# Reviewing a helical minibinder against a sulfur carrier subunit

A phenylalanine on one of the target's strands marks this site, in a hydrophobic patch bordered by loops and charged side chains. The target is the molybdopterin synthase sulfur carrier subunit from Verrucomicrobiota, and the design is a 66-residue helical minibinder.

Target sequence: MNSEERTVRLLLFAQARELLGFREHWVSVRAEETPREILERIAPGFFEKIPGARVSLDLEYCSWDAPVGDADEMAVLPPVSGG

Starting binder: HMTYDEWLAELQSKKQILPEAQAVLAANERGAFAKGFDEDGFRYLADFLRRMIAKTKRAIAELEAQ

Modelled complex:
């Protein structure tokens, strides 16, 4: 049977790690999902608590709204500007 | 073959994200993310950012060599 789901290694750092309580988690995703969609289902309200968080796919900063595609790793990183 | 415009856009993109990663690494060294502050937390983030920086530097070098 066709499986559109695949597994991505989710890494959390700094405030995101503290908020969610884990450093690393394996998450089932679809290639067309975006990091925003994935994180909203794992941690509803995340962006209200950490609005400046950044994300990377396979060690490259990316848009929260770009499809995860075939990436193996998604990381949630602290904001570039501390404010 | 990448066009000049495509090459320039890719190079500019990489050159924008490199200092972003470097800035986060520097902020981590200053303790800006002190919540959840332990030695492993600092090292964990620093190691990840160093890998990002290294990858981005390699990508820039490859683009500039074309």
């Amino acid at each position: 049977m066709n499986s559109e789901e695949r597994t991505v290694r989710l890494l959390l750092f700094a405030q995101a790690r503290e908020l969610l309580g884990f450093r690393e988690h394996w998450v089932s995703v679809r290639a067309e999902e975006t990091p925003r969609e994935i994180l909203e289902r794992i941690a509803p309200g995340f962006f209200e608590k950490i609005p400046g968080a950044r994300v990377s796919l396979d060690l490259e900063y990316c848009s929260w709204d770009a499809p995860v595609g075939d990436a193996d790793e998604m990381a949630v990183l602290p904001p570039v500007s501390g404010g | 073959h990448m066009t000049y415009d495509e090459w320039l856009a890719e190079l500019q993109s990489k050159k924008q994200i490199l200092p972003e990663a470097q800035a986060v690494l520097a902020a981590n060294e200053r303790g800006a993310f002190a919540k959840g502050f332990d030695e492993d937390g600092f090292r964990y983030l620093a190691d990840f950012l160093r890998r990002m920086i290294a990858k981005t530097k390699r990508a820039i070098a490859e683009l500039e060599a074309q």

All structures here are computed, and every verdict on binding comes from a prediction of the interface rather than a measurement. Each candidate is made from and compared with the template, the best design so far. Changes always refer to the binder, and target residues are labelled as such.

## The rim of the site

The first candidate is V24L+K35D. V24 in helix 1 rests on target V80, and K35 in helix 2 lies against target E18. The ranking hardly moves, so the start remains the template. Leucine also reaches target P78, while aspartate stays beside target E18 despite their like charges, suggesting some tolerance at this edge.

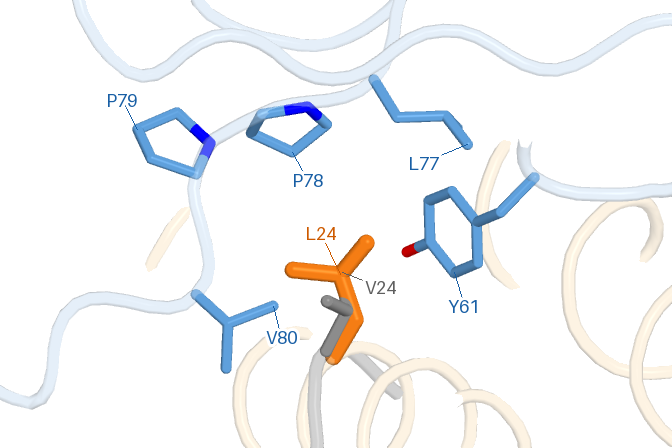
V24L near target P78 and V80, with the old side chain gray, the new one orange and target residues blue. Only one of the repeated predictions is pictured each time, with dashes for its possible hydrogen bonds; the text follows the consensus of the predictions, so the two can differ.

## Helix 3 and the hydrophobic patch

K14Y+D40E+M52Y alters a lysine paired with target E60, an aspartate with no lasting contact, and a methionine lying across target L59, E60, Y61 and L77. Predicted affinity decreases sharply, and the binder cannot be placed reliably. The lost charge or a rigid ring in methionine's space could be responsible.

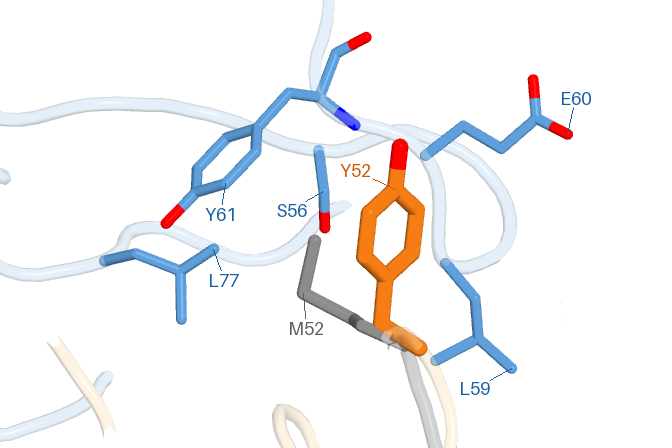
M52Y, laid onto the earlier design's pose, with target L59, E60, Y61 and L77.

L49W enlarges a leucine that only grazes target Y61 and L77. This candidate ranks far lower. No dependable binding arrangement emerges, possibly because the indole does not fit where the helix meets the target.

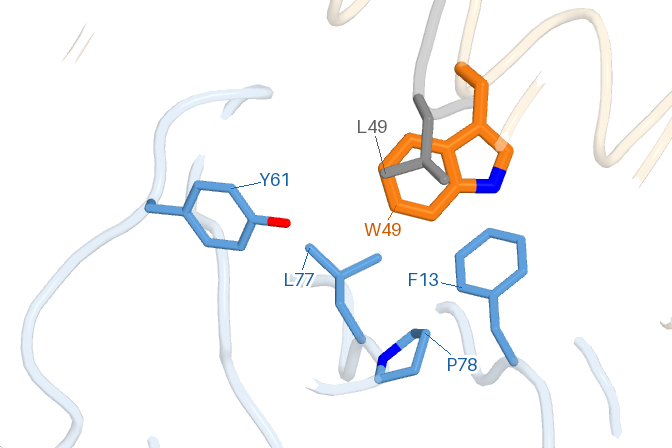
L49W with target F13, Y61, L77 and P78.

In L45V+F48R+R51A, the original L45 touches target F13 and P78, F48 covers target L11, F13, L59, A75 and L77, and R51 leans on target L59. The modelled interface deteriorates severely, leaving the pose uncertain. Burying arginine in a nonpolar patch is a likely cause, though it is not tested alone.

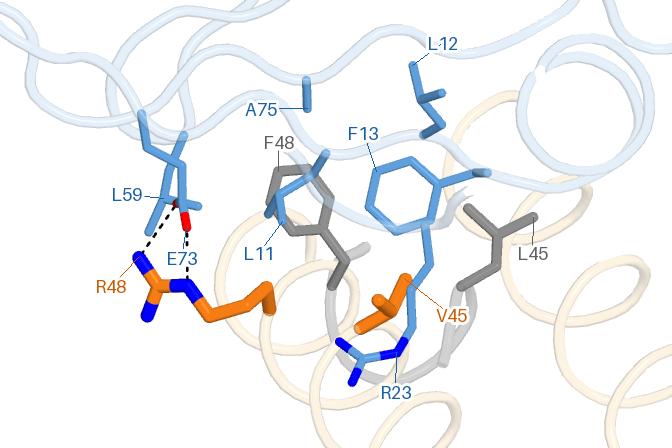
F48R and L45V with target L11, F13, L59 and A75.

L45Y puts a phenol in place of the leucine against target F13 and P78. It is expected to hurt. Tyrosine keeps both neighbours, and binder R51 pairs with target E73 while approaching the like charge of target R9. Contacts from binder E20, F33 and K35 to target V80, A14 and E18, respectively, disappear, so the larger ring may shift the binder.

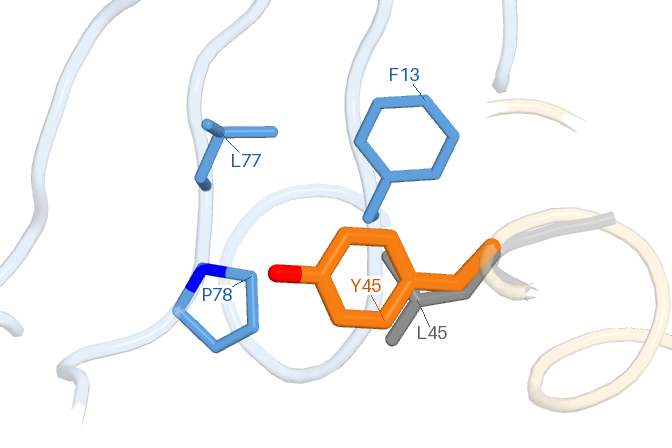
L45Y with target F13, L77 and P78.

## The target's helix and the strand face

G36Y+Y44E changes a helix 2 glycine with no steady partner, and a tyrosine that touches target F13 and R23 and hydrogen-bonds to the latter's backbone. Predicted affinity increases, and this becomes the template. Y36 covers target A14, Q15 and E18, while binder K35 leaves that glutamate. E44 forms salt bridges with target R17 and R23. Added packing, charge pairing or both could explain the gain.

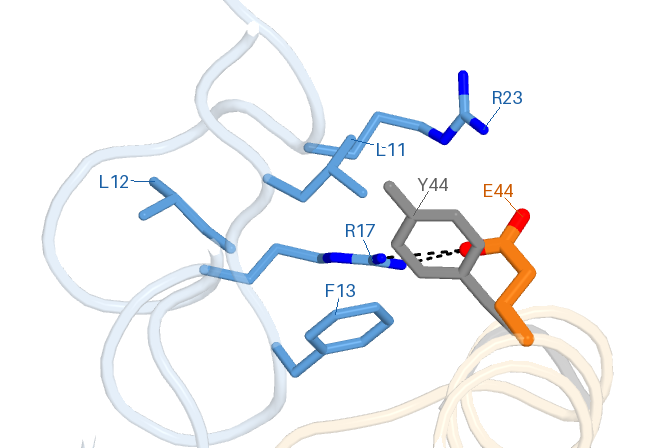
Y44E with target F13, R17 and R23.

I17K+F48S+L49K makes three nonpolar positions polar: I17 against target Y61, F48 on the strand patch, and L49 at its margin. The candidate ranks far lower and has no trustworthy pose. Serine probably cannot fill the ring's space, and lysine is costly to bury.

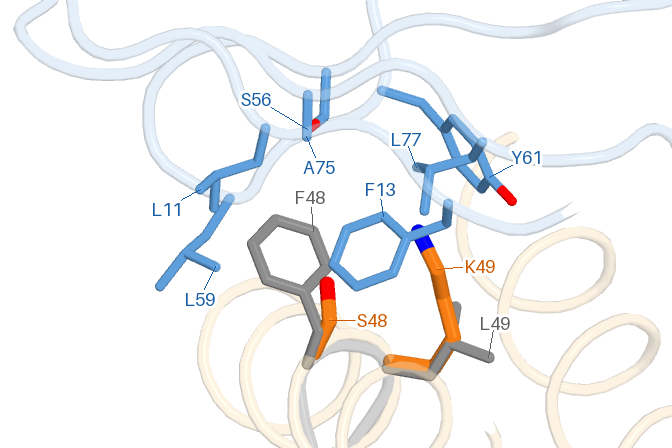
F48S and L49K, laid onto the earlier design's pose, with target L11, F13, L59, Y61 and L77.

## The two ends of helix 3

A59Q lengthens an alanine that makes no regular target contact. Predicted affinity is essentially unchanged, and the template stays. Glutamine hydrogen-bonds to target E60, but binder M52 loses touch with that residue, perhaps an even trade.

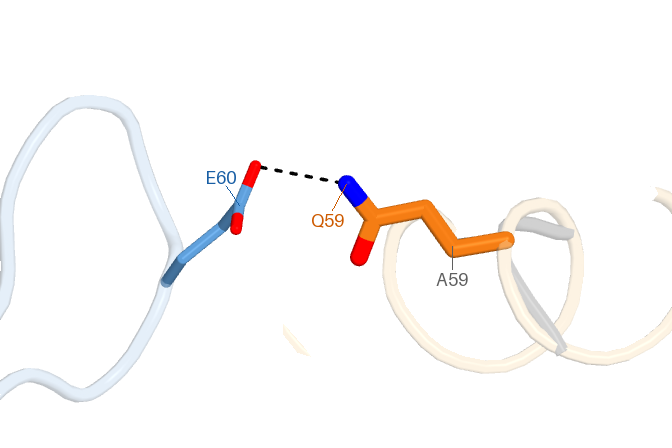
A59Q with target E60.

F37V+E44F+L45M replaces a loop phenylalanine touching target F13, A14 and R17, the glutamate paired with target R17 and R23, and the leucine on target F13 and P78. It ranks level with the template and is not kept. V37 only brushes target A14, F44 lies against target R23, and M45 retains leucine's partners. The salt bridges at position 44 thus appear replaceable.

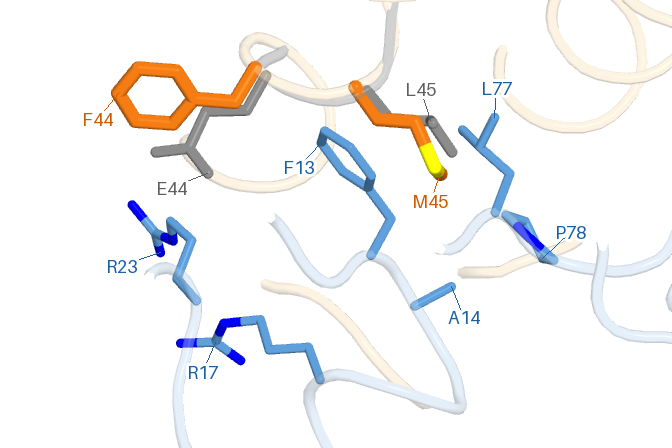
L45M and E44F with target F13, R17, R23 and P78.

I17S+E44A+A59Q shortens the isoleucine on target Y61 and the glutamate between target R17 and R23, and again extends the free alanine. The modelled interface improves, and all three changes carry forward. S17 and A44 merely skim target Y61 and F13, respectively, Q59 hydrogen-bonds to target E60, and binder E20 leaves target V80. Since A59Q alone makes little difference, the contacts do not explain the gain.

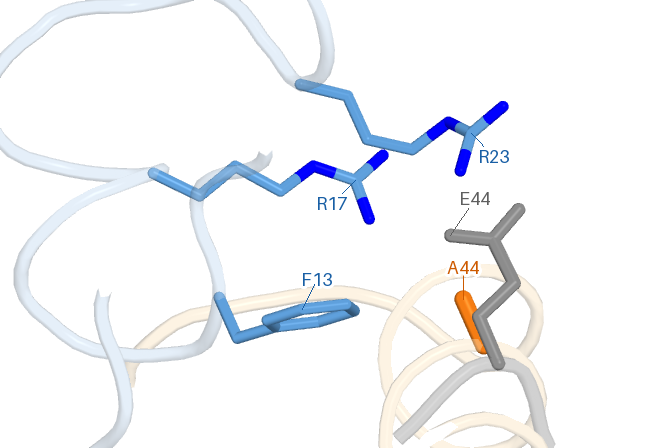
E44A with target F13, R17 and R23.

## Packing against the target's loops

Y36F+L49R removes the hydroxyl from a ring now on target A14 and Q15, and puts a charge where leucine grazes target L77. Predicted affinity decreases steeply. F36 keeps the same partners, whereas R49 sits loosely by target Y61, L77 and P78. Helix 1 loses its salt bridge to target R54 and its packing on target V80. Arginine seems the likelier cause, perhaps by displacing that helix.

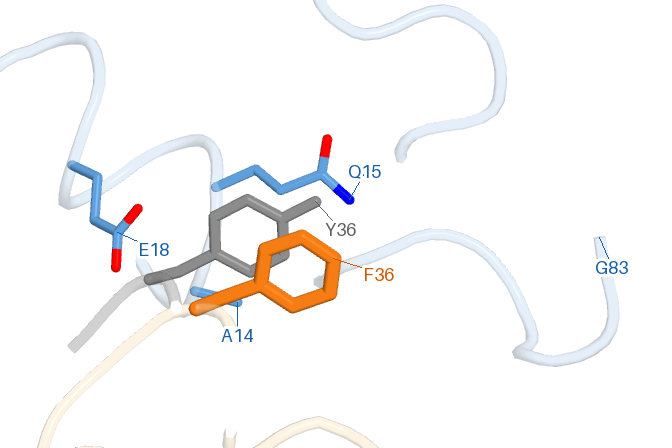
Y36F with target A14, Q15 and E18.

F37I+R51I+M52I places isoleucine where F37 meets target A14, R51 meets target L59, and M52 spans target L59, Y61 and L77. The result is about a tie, leaving the template in place. Of those contacts, only the one to target L77 goes, and helix 1 gains packing on target Y61 and R54, which may compensate.

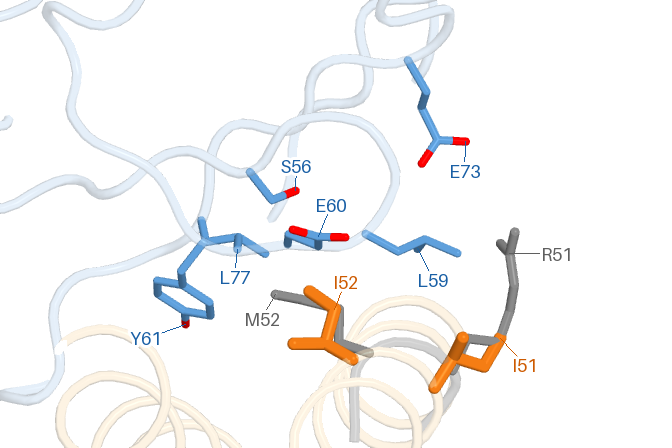
M52I and R51I with target L59, Y61 and L77.

A21F+A23W+L45M enlarges two helix 1 alanines, one just reaching target Y61 and the other resting on target V80, and swaps the leucine on target F13 and P78. The combination is expected to hurt badly. F21 settles on target Y61 as binder M52 loses it, and W23 hardly reaches target P79 and V80. M45 keeps leucine's contacts and appears in an earlier neutral candidate, so suspicion falls on the aromatics.

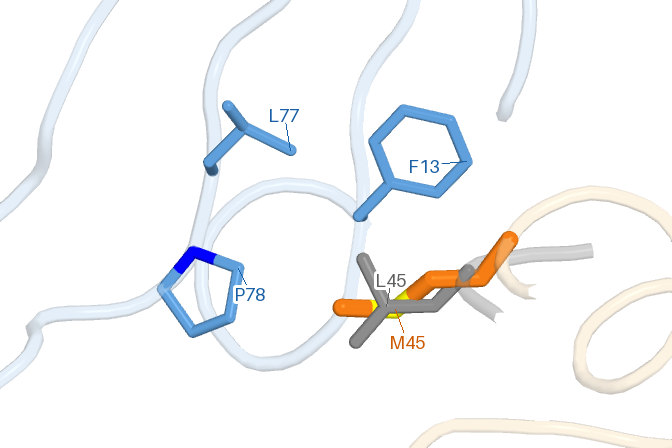
L45M with target F13, L77 and P78.

## The binder's loop and the nearby patch

F37Q makes the loop residue on target A14 polar. The candidate ranks higher and becomes the template. Glutamine has only a glancing contact with target A14, so packing does not account for the result. An amide may simply suit a partly exposed loop.

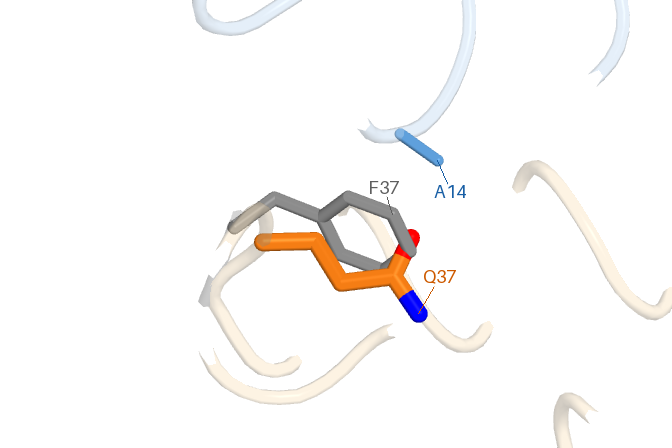
F37Q with target A14.

Q37R+L45F changes that lightly engaged glutamine along with the leucine on target F13 and P78. The modelled interface deteriorates. F45 adds target L77, R37 comes just within reach of target R17, and binder D38 pairs with target R23. Crowding by the ring would agree with L45Y, although repulsion between the arginines may contribute.

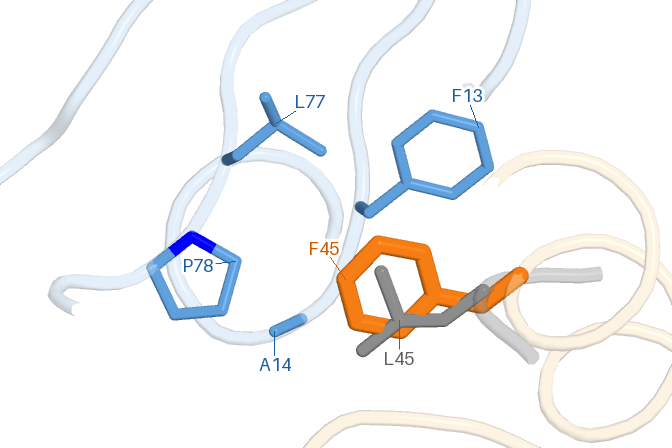
L45F with target F13, L77 and P78.

## The binder's phenylalanines

E20A+F48P+K55I replaces the glutamate paired with target R54, the ring on the strand patch, and a lysine that touches target L59, pairs with target E60 and hydrogen-bonds to the backbone of target D58. It ranks far below the template. A20 keeps only target Y61, P48 only target F13, and I55 only target L59. Lost polar bonds, lost packing and proline's distortion of the helix could all matter.

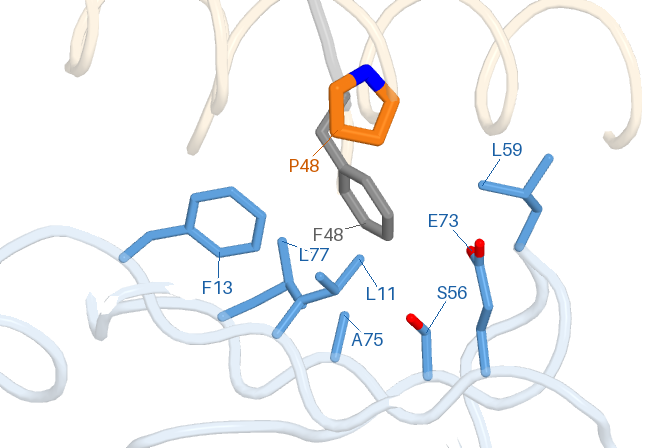
F48P with target L11, F13, L59, A75 and L77.

F33Q substitutes an amide for the helix 2 ring against target A14, P78 and G82. A large decrease in predicted affinity follows. Q33 finds no stable partner, and binder Y36 loses target A14, Q15 and E18, suggesting that F33 holds this whole helix in place.

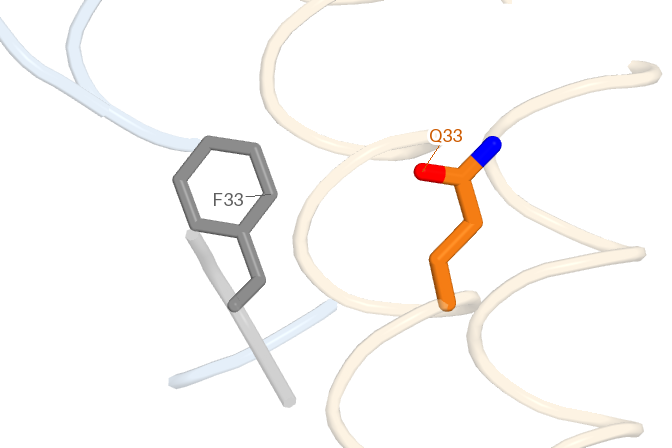
F33Q, with the old binder laid onto the new pose and no target residue close enough to draw.

## The interface as a whole

The best design is the F37Q candidate, which ranks far higher than the start and differs from it by I17S+G36Y+F37Q+Y44A+A59Q.

Final binder: HMTYDEWLAELQSKKQSLPEAQAVLAANERGAFAKYQDEDGFRALADFLRRMIAKTKRQIAELEAQ

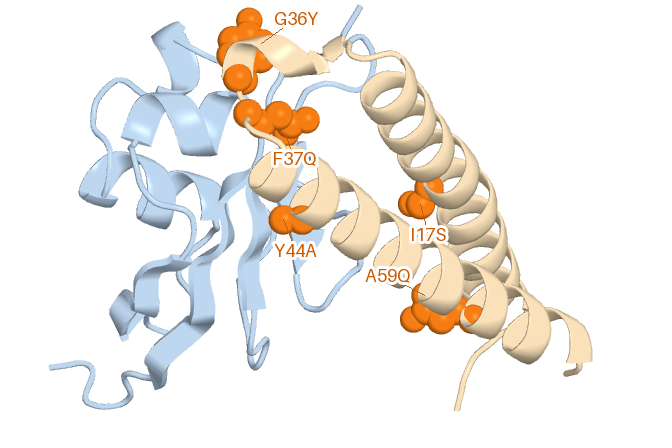
The final complex, with the target pale blue, the binder pale orange and side chains that differ from the start as orange spheres.

The predictions favor a nonpolar centre: binder F48 on the strand patch, a non-aromatic hydrophobic residue such as L45 against target F13 and P78, and M52 by target L59, Y61 and L77. On helix 2 they favor rings, with F33 on target A14, P78 and G82 and Y36 along target A14, Q15 and E18. Single changes support F33 and L45, while the others rest on contacts and combined changes.

Around that centre, the favored design pairs binder E20 with target R54, rests V24 on target P78 and V80, and surrounds target E60 with binder K14, K55 and Q59. Glutamine suits binder position 37, small residues suffice at 17 and 44, and isoleucine is tolerated at 51 and 52 in combination. The predictions argue against rings at 45, bulk or charge at 49, and polar replacements for either phenylalanine, and, less certainly, against large aromatics at 21, 23 and 52.